# Shaping a nanobody against a TusA family sulfurtransferase

The target is a sulfurtransferase of the TusA family from Gammaproteobacteria: MTAPTTVDARGLLCPMPVIRVQDKARGLSSGSRLELLATDAGVHVDVPAWCRVHGHVVKACYEQDGEISMLIELGGALPGNNP

The starting binder is a nanobody (VHH): QVQLQESGGGLVQAGGSLRLSCAASGNSVDDLNMGWYRQAPGKERELVASIVRTGRPNYADSVKGRFTISRDNAKNTVYLQMNSLKPEDTAVYYCAASKNPAIYIRNIDDIKYDYWGQGTQVTVSS

Structure prediction before any mutation:
Amino acid sequence: MTAPTTVDARGLLCPMPVIRVQDKARGLSSGSRLELLATDAGVHVDVPAWCRVHGHVVKACYEQDGEISMLIELGGALPGNNP
Amino acid sequence: QVQLQESGGGLVQAGGSLRLSCAASGNSVDDLNMGWYRQAPGKERELVASIVRTGRPNYADSVKGRFTISRDNAKNTVYLQMNSLKPEDTAVYYCAASKNPAIYIRNIDDIKYDYWGQGTQVTVSS
């Protein structure tokens, strides 16, 4: 229903972008969408890995002029899992 | 199968404002890359503004600071707010969409749009 929440991590090196996303995700419910802005190419490895561990999904990733815009959809707690 | 319908065009004096709407059906707008193109008589169609699935907007230099693209997921609609209009903005404005299933795109300008509206005329009088 709402626009994705933006997490601006441009200029930060891994693992800082994924930490920023994780911190923002704590305040959001399952089904929420986040936009990560980053410049460190390590997010292409770190963020999908983080998503797999927590049941989140990378929905899209766009890059222009060295800036990465990555859309993440948060999963919910699985049965038997607590956040 | 995506269908797009533009509205909001018309005649306006220079310095005025218009808001164009593009209502989409057949797909959620938050799962589409959406764009507004314009074509003036005798000129090539040009990208005016786009909003990709992440929500990131992009603007042509000629409209930056005057035009704002946005989307309303509840209404499944994309808007182009056009302020400080100039006679040079006179054109047919087209809404365009790309279904891009979780694709990595290295340059937003390389997005290819597969679905197009019929266009809406914007005329700015001096």

The site lies mainly on target strands, where Val58, Tyr62 and Leu71 offer packing surfaces among the charged Arg33, Glu35 and Lys59. Numbering is sequential along each chain, and residues are the binder's unless assigned to the target. All structures and outcomes are computed, and none is confirmed by experiment.

## Round 1

With Arg53→Met/Ala102→Gly, predicted affinity rises sharply over the starting design, which cannot be placed reliably on the target. In CDR2, Met53 rests against target Lys59 and Leu71 and makes a backbone hydrogen bond to target Tyr62. Gly102, in CDR3, has no lasting contact. Neutral methionine plausibly suits a neighbouring lysine better than arginine does, but neither replacement is tested alone. Both are carried forward.

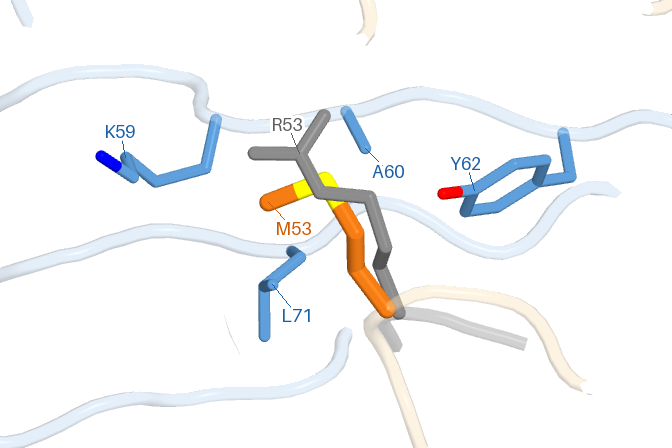
Arg53→Met beside target Lys59, Tyr62 and Leu71, with the old side chain gray, the new one orange and target residues blue. In every panel, a dashed line is a polar contact in that particular model; a bond that most other predictions lack is treated as absent in the text.

## Round 2

Asn100→Arg/Ile103→Leu, in CDR3, is expected to reduce affinity relative to the best design so far. Neither residue at 100 engages the target. Ile103 lies against target Pro48 and Val58, whereas leucine only grazes target Ala60 and Cys61, suggesting that side-chain shape matters.

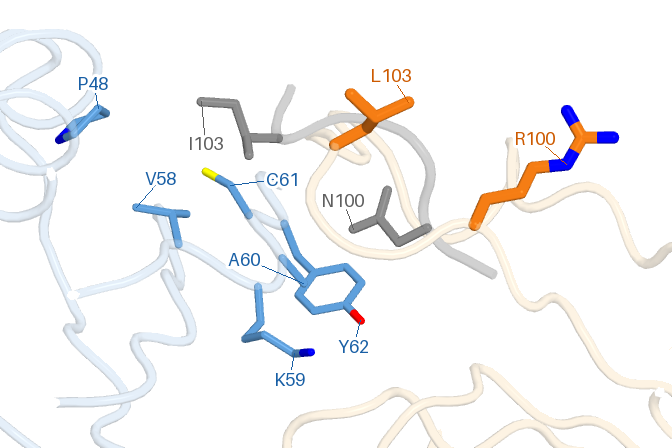
Asn100→Arg/Ile103→Leu with target Pro48, Val58, Ala60 and Cys61.

## Round 3

Asn33→Met/Ile103→Leu is predicted to be severely damaging. In CDR1, methionine loses asparagine's hydrogen bond and packing with target Tyr62. Leu103 keeps target Val58 and pairs with the backbone of target Cys61, but leaves target Pro48. New contacts elsewhere apparently cannot offset these losses.

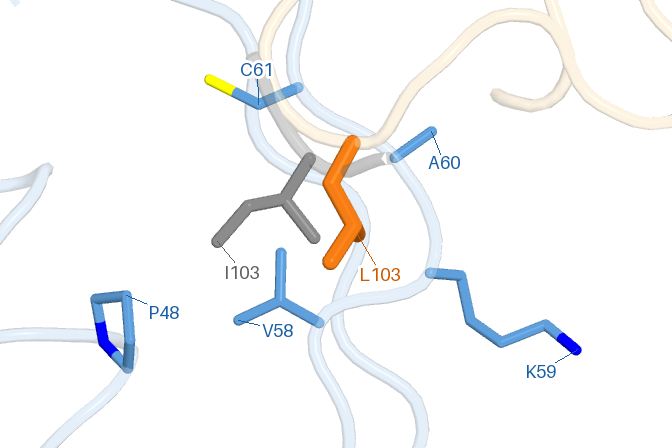
Ile103→Leu with target Pro48, Val58 and Cys61.

## Round 4

After Met53→Trp/Thr54→His, the design is far less likely to bind, by the model. No reliable complex emerges. Thr54 had nestled among target Glu35, Tyr62 and Leu71, and two adjacent rings may overcrowd this part of CDR2.

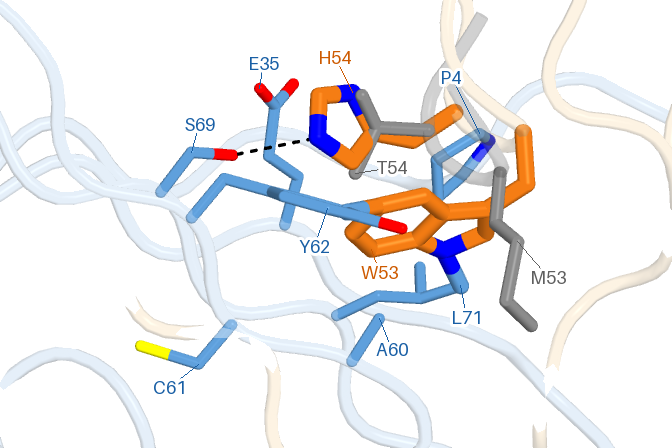
Met53→Trp/Thr54→His with target Glu35, Tyr62 and Leu71.

## Round 5

Val52→Ile/Ile105→Val is predicted to be tolerated, without a gain, and is not retained. Position 52 (CDR2) and position 105 (CDR3) both stay against target Tyr62, and Val105 adds backbone hydrogen bonds with target Cys61 and Glu63. Either branched hydrophobic residue seems adequate beside the ring.

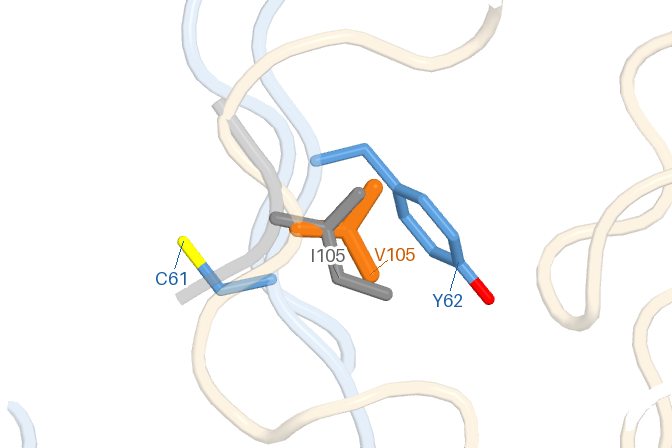
Ile105→Val with target Cys61 and Tyr62.

## Round 6

Under Val52→Ile/Ser98→Glu, the modelled interaction gets weaker. Ile52 preserves the packing against target Tyr62, and position 98 in CDR3 has no persistent contact before or after. The contacts leave this decline unexplained.

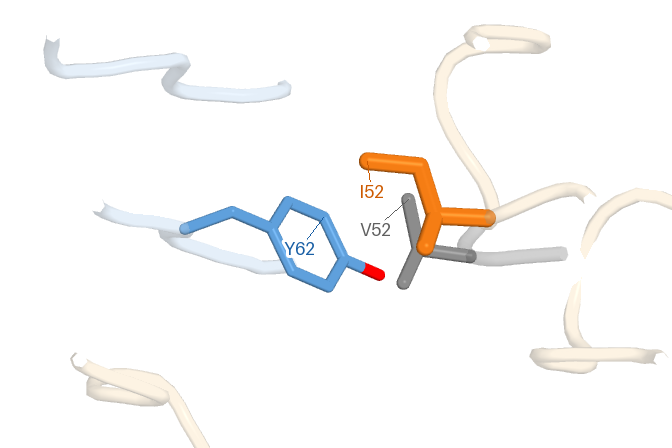
Val52→Ile beside target Tyr62.

## Round 7

With Ile105→Leu/Ile108→Thr, predicted affinity falls. Both CDR3 isoleucines lean on target Tyr62, and Ile108 also on target Gln64, but their successors merely brush these residues. Altered branching and a smaller, more polar side chain probably loosen the fit.

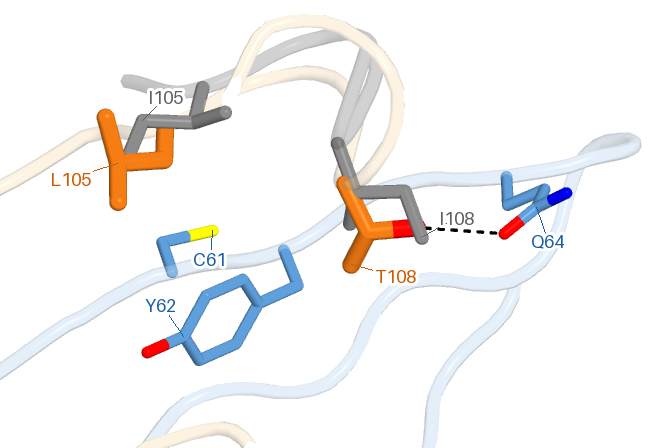
Ile105→Leu/Ile108→Thr with target Cys61, Tyr62 and Gln64.

## Round 8

Met53→Ser/Ile111→Met is expected to reduce affinity greatly, and leaves no dependable binding arrangement. Ile111 in CDR3 had only skimmed target Tyr62. Serine is probably too short to cover target Lys59 and Leu71 as methionine does, although the two effects cannot be separated.

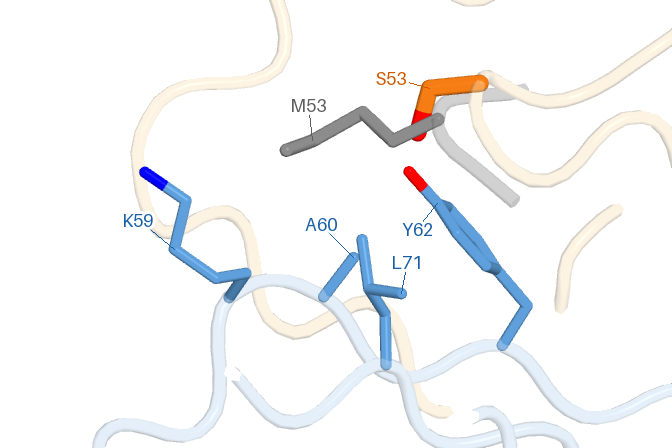
Met53→Ser with target Lys59, Tyr62 and Leu71.

## Round 9

Asn33→Thr/Thr54→Ser makes the modelled interaction much weaker. Thr33 still hydrogen-bonds to target Tyr62, and Ser54 bonds to target Glu35, but their packing against target Tyr62 and Leu71 is gone. The salt bridge from Asp31 to target Lys59 also breaks. Hydrogen bonds alone seem insufficient here.

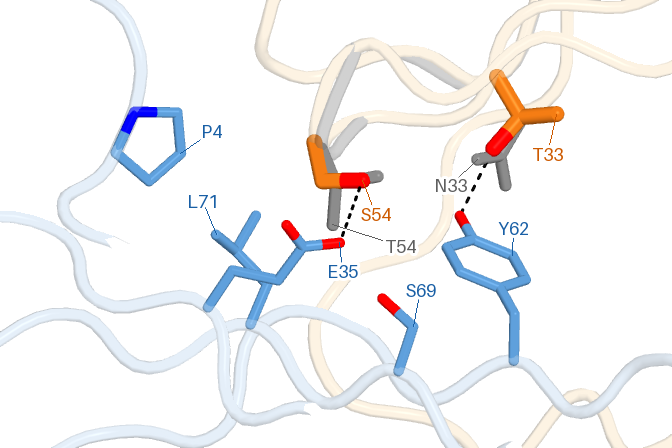
Asn33→Thr/Thr54→Ser with target Glu35, Tyr62 and Leu71.

## Round 10

For Asp30→Phe/Val52→Ile, predicted affinity falls steeply. Phe30 in CDR1 reaches target Met1, Thr2 and Ala3, while Ile52 remains on target Tyr62. However, Asp31 loses target Lys59, and Met53 its backbone bond to target Tyr62. Contact with a possibly flexible terminus appears a poor exchange.

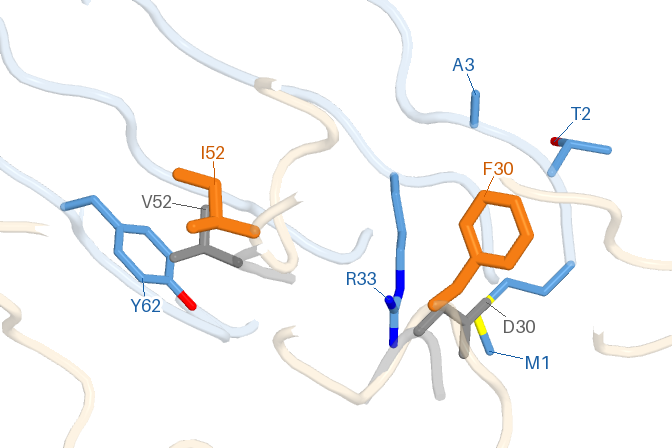
Asp30→Phe/Val52→Ile with target Met1, Thr2, Ala3, Arg33 and Tyr62.

## Round 11

Thr54→Lys/Asn100→Tyr leaves the design far less likely to bind, by the model. Its placement becomes uncertain. Asn100 had no stable contact, while lysine may be too long for threonine's niche, despite the opposite charge of target Glu35.

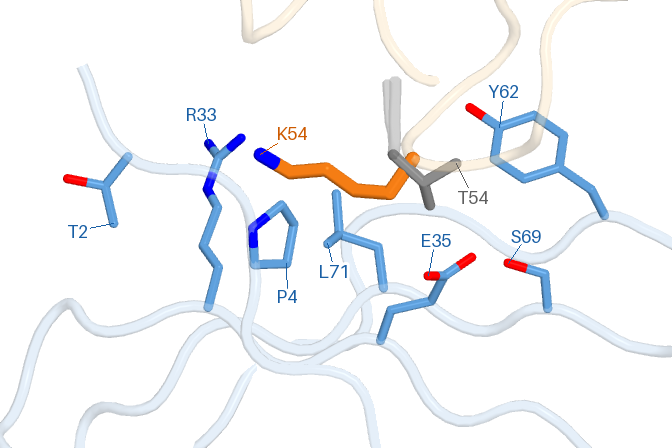
Thr54→Lys, overlaid on the earlier design's pose, with target Glu35, Tyr62 and Leu71.

## Round 12

Arg56→Met/Tyr104→Trp is predicted to be highly damaging. Arg56 in CDR2 forms a salt bridge with target Glu35 and lies against target Leu37, whereas uncharged methionine meets only target Ser69. Trp104 loses a marginal CDR3 contact with target Cys61. The Asp31 and Met53 bonds lost in round 10 break again, so the cost may extend beyond charge.

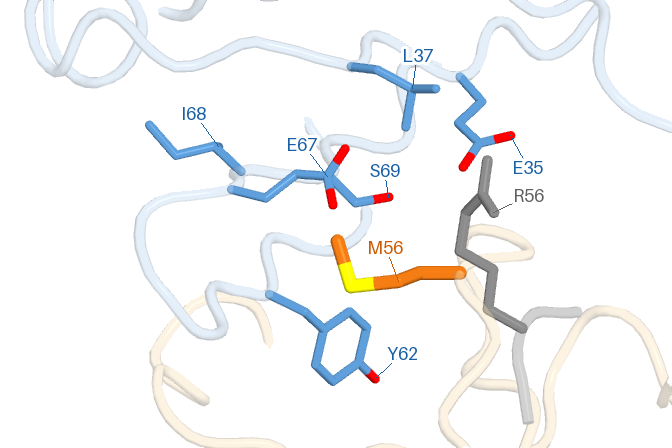
Arg56→Met with target Glu35, Leu37 and Ser69.

## Round 13

Ile105→Val/Arg106→Lys leaves predicted affinity essentially unchanged and is not adopted. Val105 again combines packing against target Tyr62 with backbone pairing. Lys106 keeps the positive charge and, like arginine, only lightly touches target Glu63, consistent with a conservative exchange.

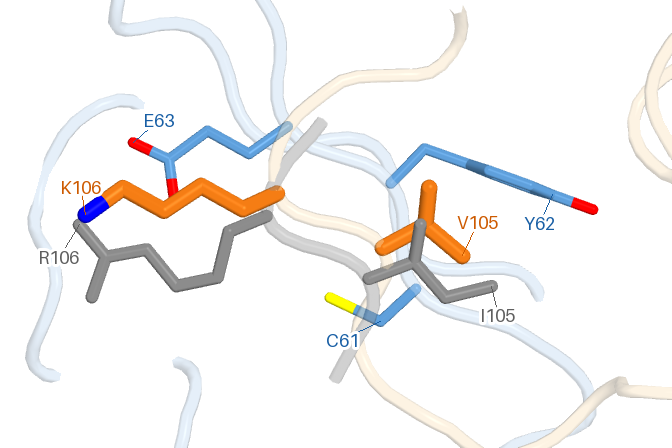
Ile105→Val/Arg106→Lys with target Cys61, Tyr62 and Glu63.

## Round 14

With Thr54→Asn/Arg106→Tyr, the modelled interaction gets far weaker. Asn54 hydrogen-bonds to target Glu35 and Ser69 but gives up packing against target Glu35 and Leu71, perhaps for want of threonine's methyl group. Position 106 stays peripheral, though it loses its charge.

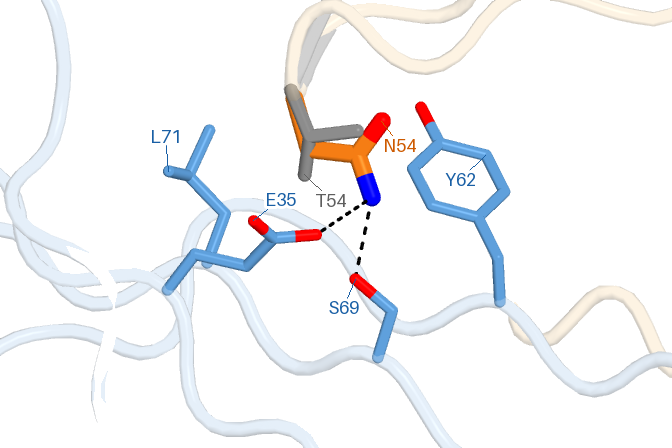
Thr54→Asn with target Glu35, Tyr62, Ser69 and Leu71.

## Round 15

Thr54→Asn/Arg56→Tyr is expected to reduce affinity. Asn54 turns to target Ser69, and Tyr56 offers target Glu35 a hydrogen bond instead of a salt bridge. The binder shifts, and Asn33 and Met53 lose their bonds to target Tyr62, which new CDR3 contacts apparently fail to make up for.

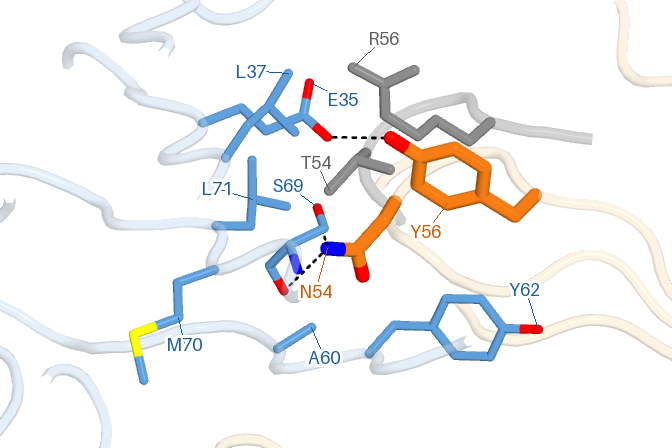
Thr54→Asn/Arg56→Tyr with target Glu35, Tyr62 and Ser69.

## Round 16

Asp31→Gln/Ile103→Tyr is predicted to be damaging. Asp31 in CDR1 bridges target Arg33 and Lys59, while neutral glutamine scarcely reaches the lysine. Tyr103 retains target Pro48 and Val58 and adds target Cys61, so the lost charge is a plausible but unproven cause.

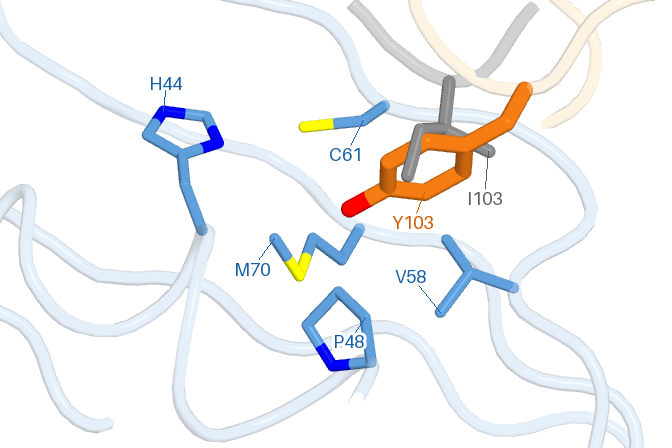
Ile103→Tyr with target Pro48, Val58 and Cys61.

## Round 17

Asn33→Asp/Val52→Ile is expected to enhance affinity, and gives the best design so far. Both positions keep their contacts with target Tyr62. Arg106 gains packing on that ring and backbone pairing with target Cys61, although Asp109 approaches the like-charged target Asp65. A carboxylate may accept the tyrosine's hydrogen bond more strongly, but the gain belongs to the pair.

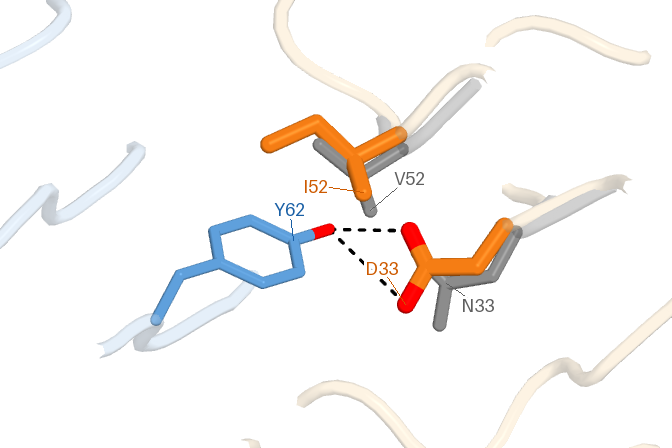
Asn33→Asp/Val52→Ile beside target Tyr62.

## Round 18

With Asp31→Trp/Pro101→Glu, predicted affinity falls. Trp31 spreads over target Arg33, Lys59, Leu71 and Glu73, and Glu101 in CDR3 gains a backbone bond with target Lys59. The salt bridges at 31 vanish, however, and Ile103 leaves target Pro48 and Val58. These losses seem to outweigh the added surface.

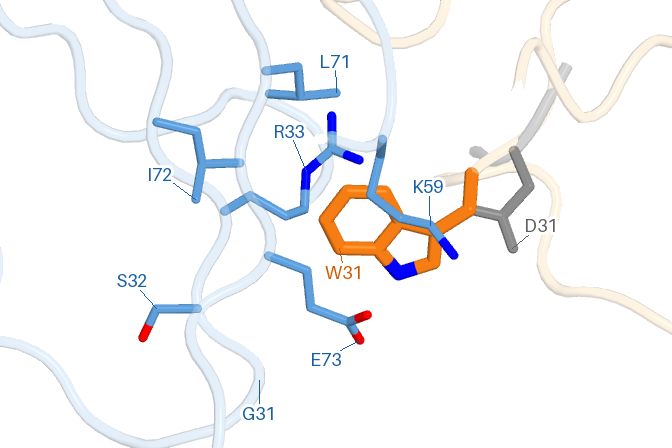
Asp31→Trp with target Arg33, Lys59, Leu71 and Glu73.

## What the target asks of a binder

The best design overall comes from round 17 and carries Asn33→Asp/Val52→Ile/Arg53→Met/Ala102→Gly. Its predicted affinity is far above that of the start, and its interface is modelled with moderate confidence.

Its sequence is: QVQLQESGGGLVQAGGSLRLSCAASGNSVDDLDMGWYRQAPGKERELVASIIMTGRPNYADSVKGRFTISRDNAKNTVYLQMNSLKPEDTAVYYCAASKNPGIYIRNIDDIKYDYWGQGTQVTVSS

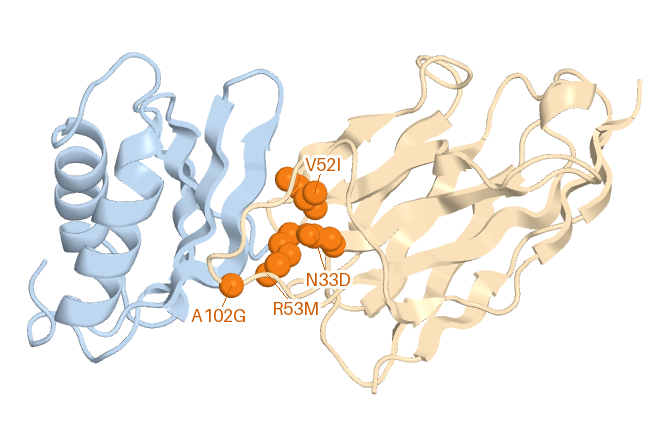
The final complex, with the target pale blue, the binder pale orange and side chains that differ from the start as orange spheres.

The predictions favor surrounding target Tyr62 with a short hydrogen-bond acceptor at 33 and branched hydrophobic residues at 52 and 108. They also favor methionine at 53 and compact threonine at 54 against target Leu71. Complementary charges flank this core, with Asp31 facing target Arg33 and Lys59, and Arg56 facing target Glu35. In the final CDR3, Ile103 covers target Pro48 and Val58, Ile105 meets target His44, and positions 106 and 108 pair with the target's backbone.

Because replacements come in pairs, lessons about single positions remain inferences. The predictions argue against neutralising 31 or 56, replacing Met53 or Thr54, and trading close packing for extra hydrogen bonds or salt bridges for aromatic bulk.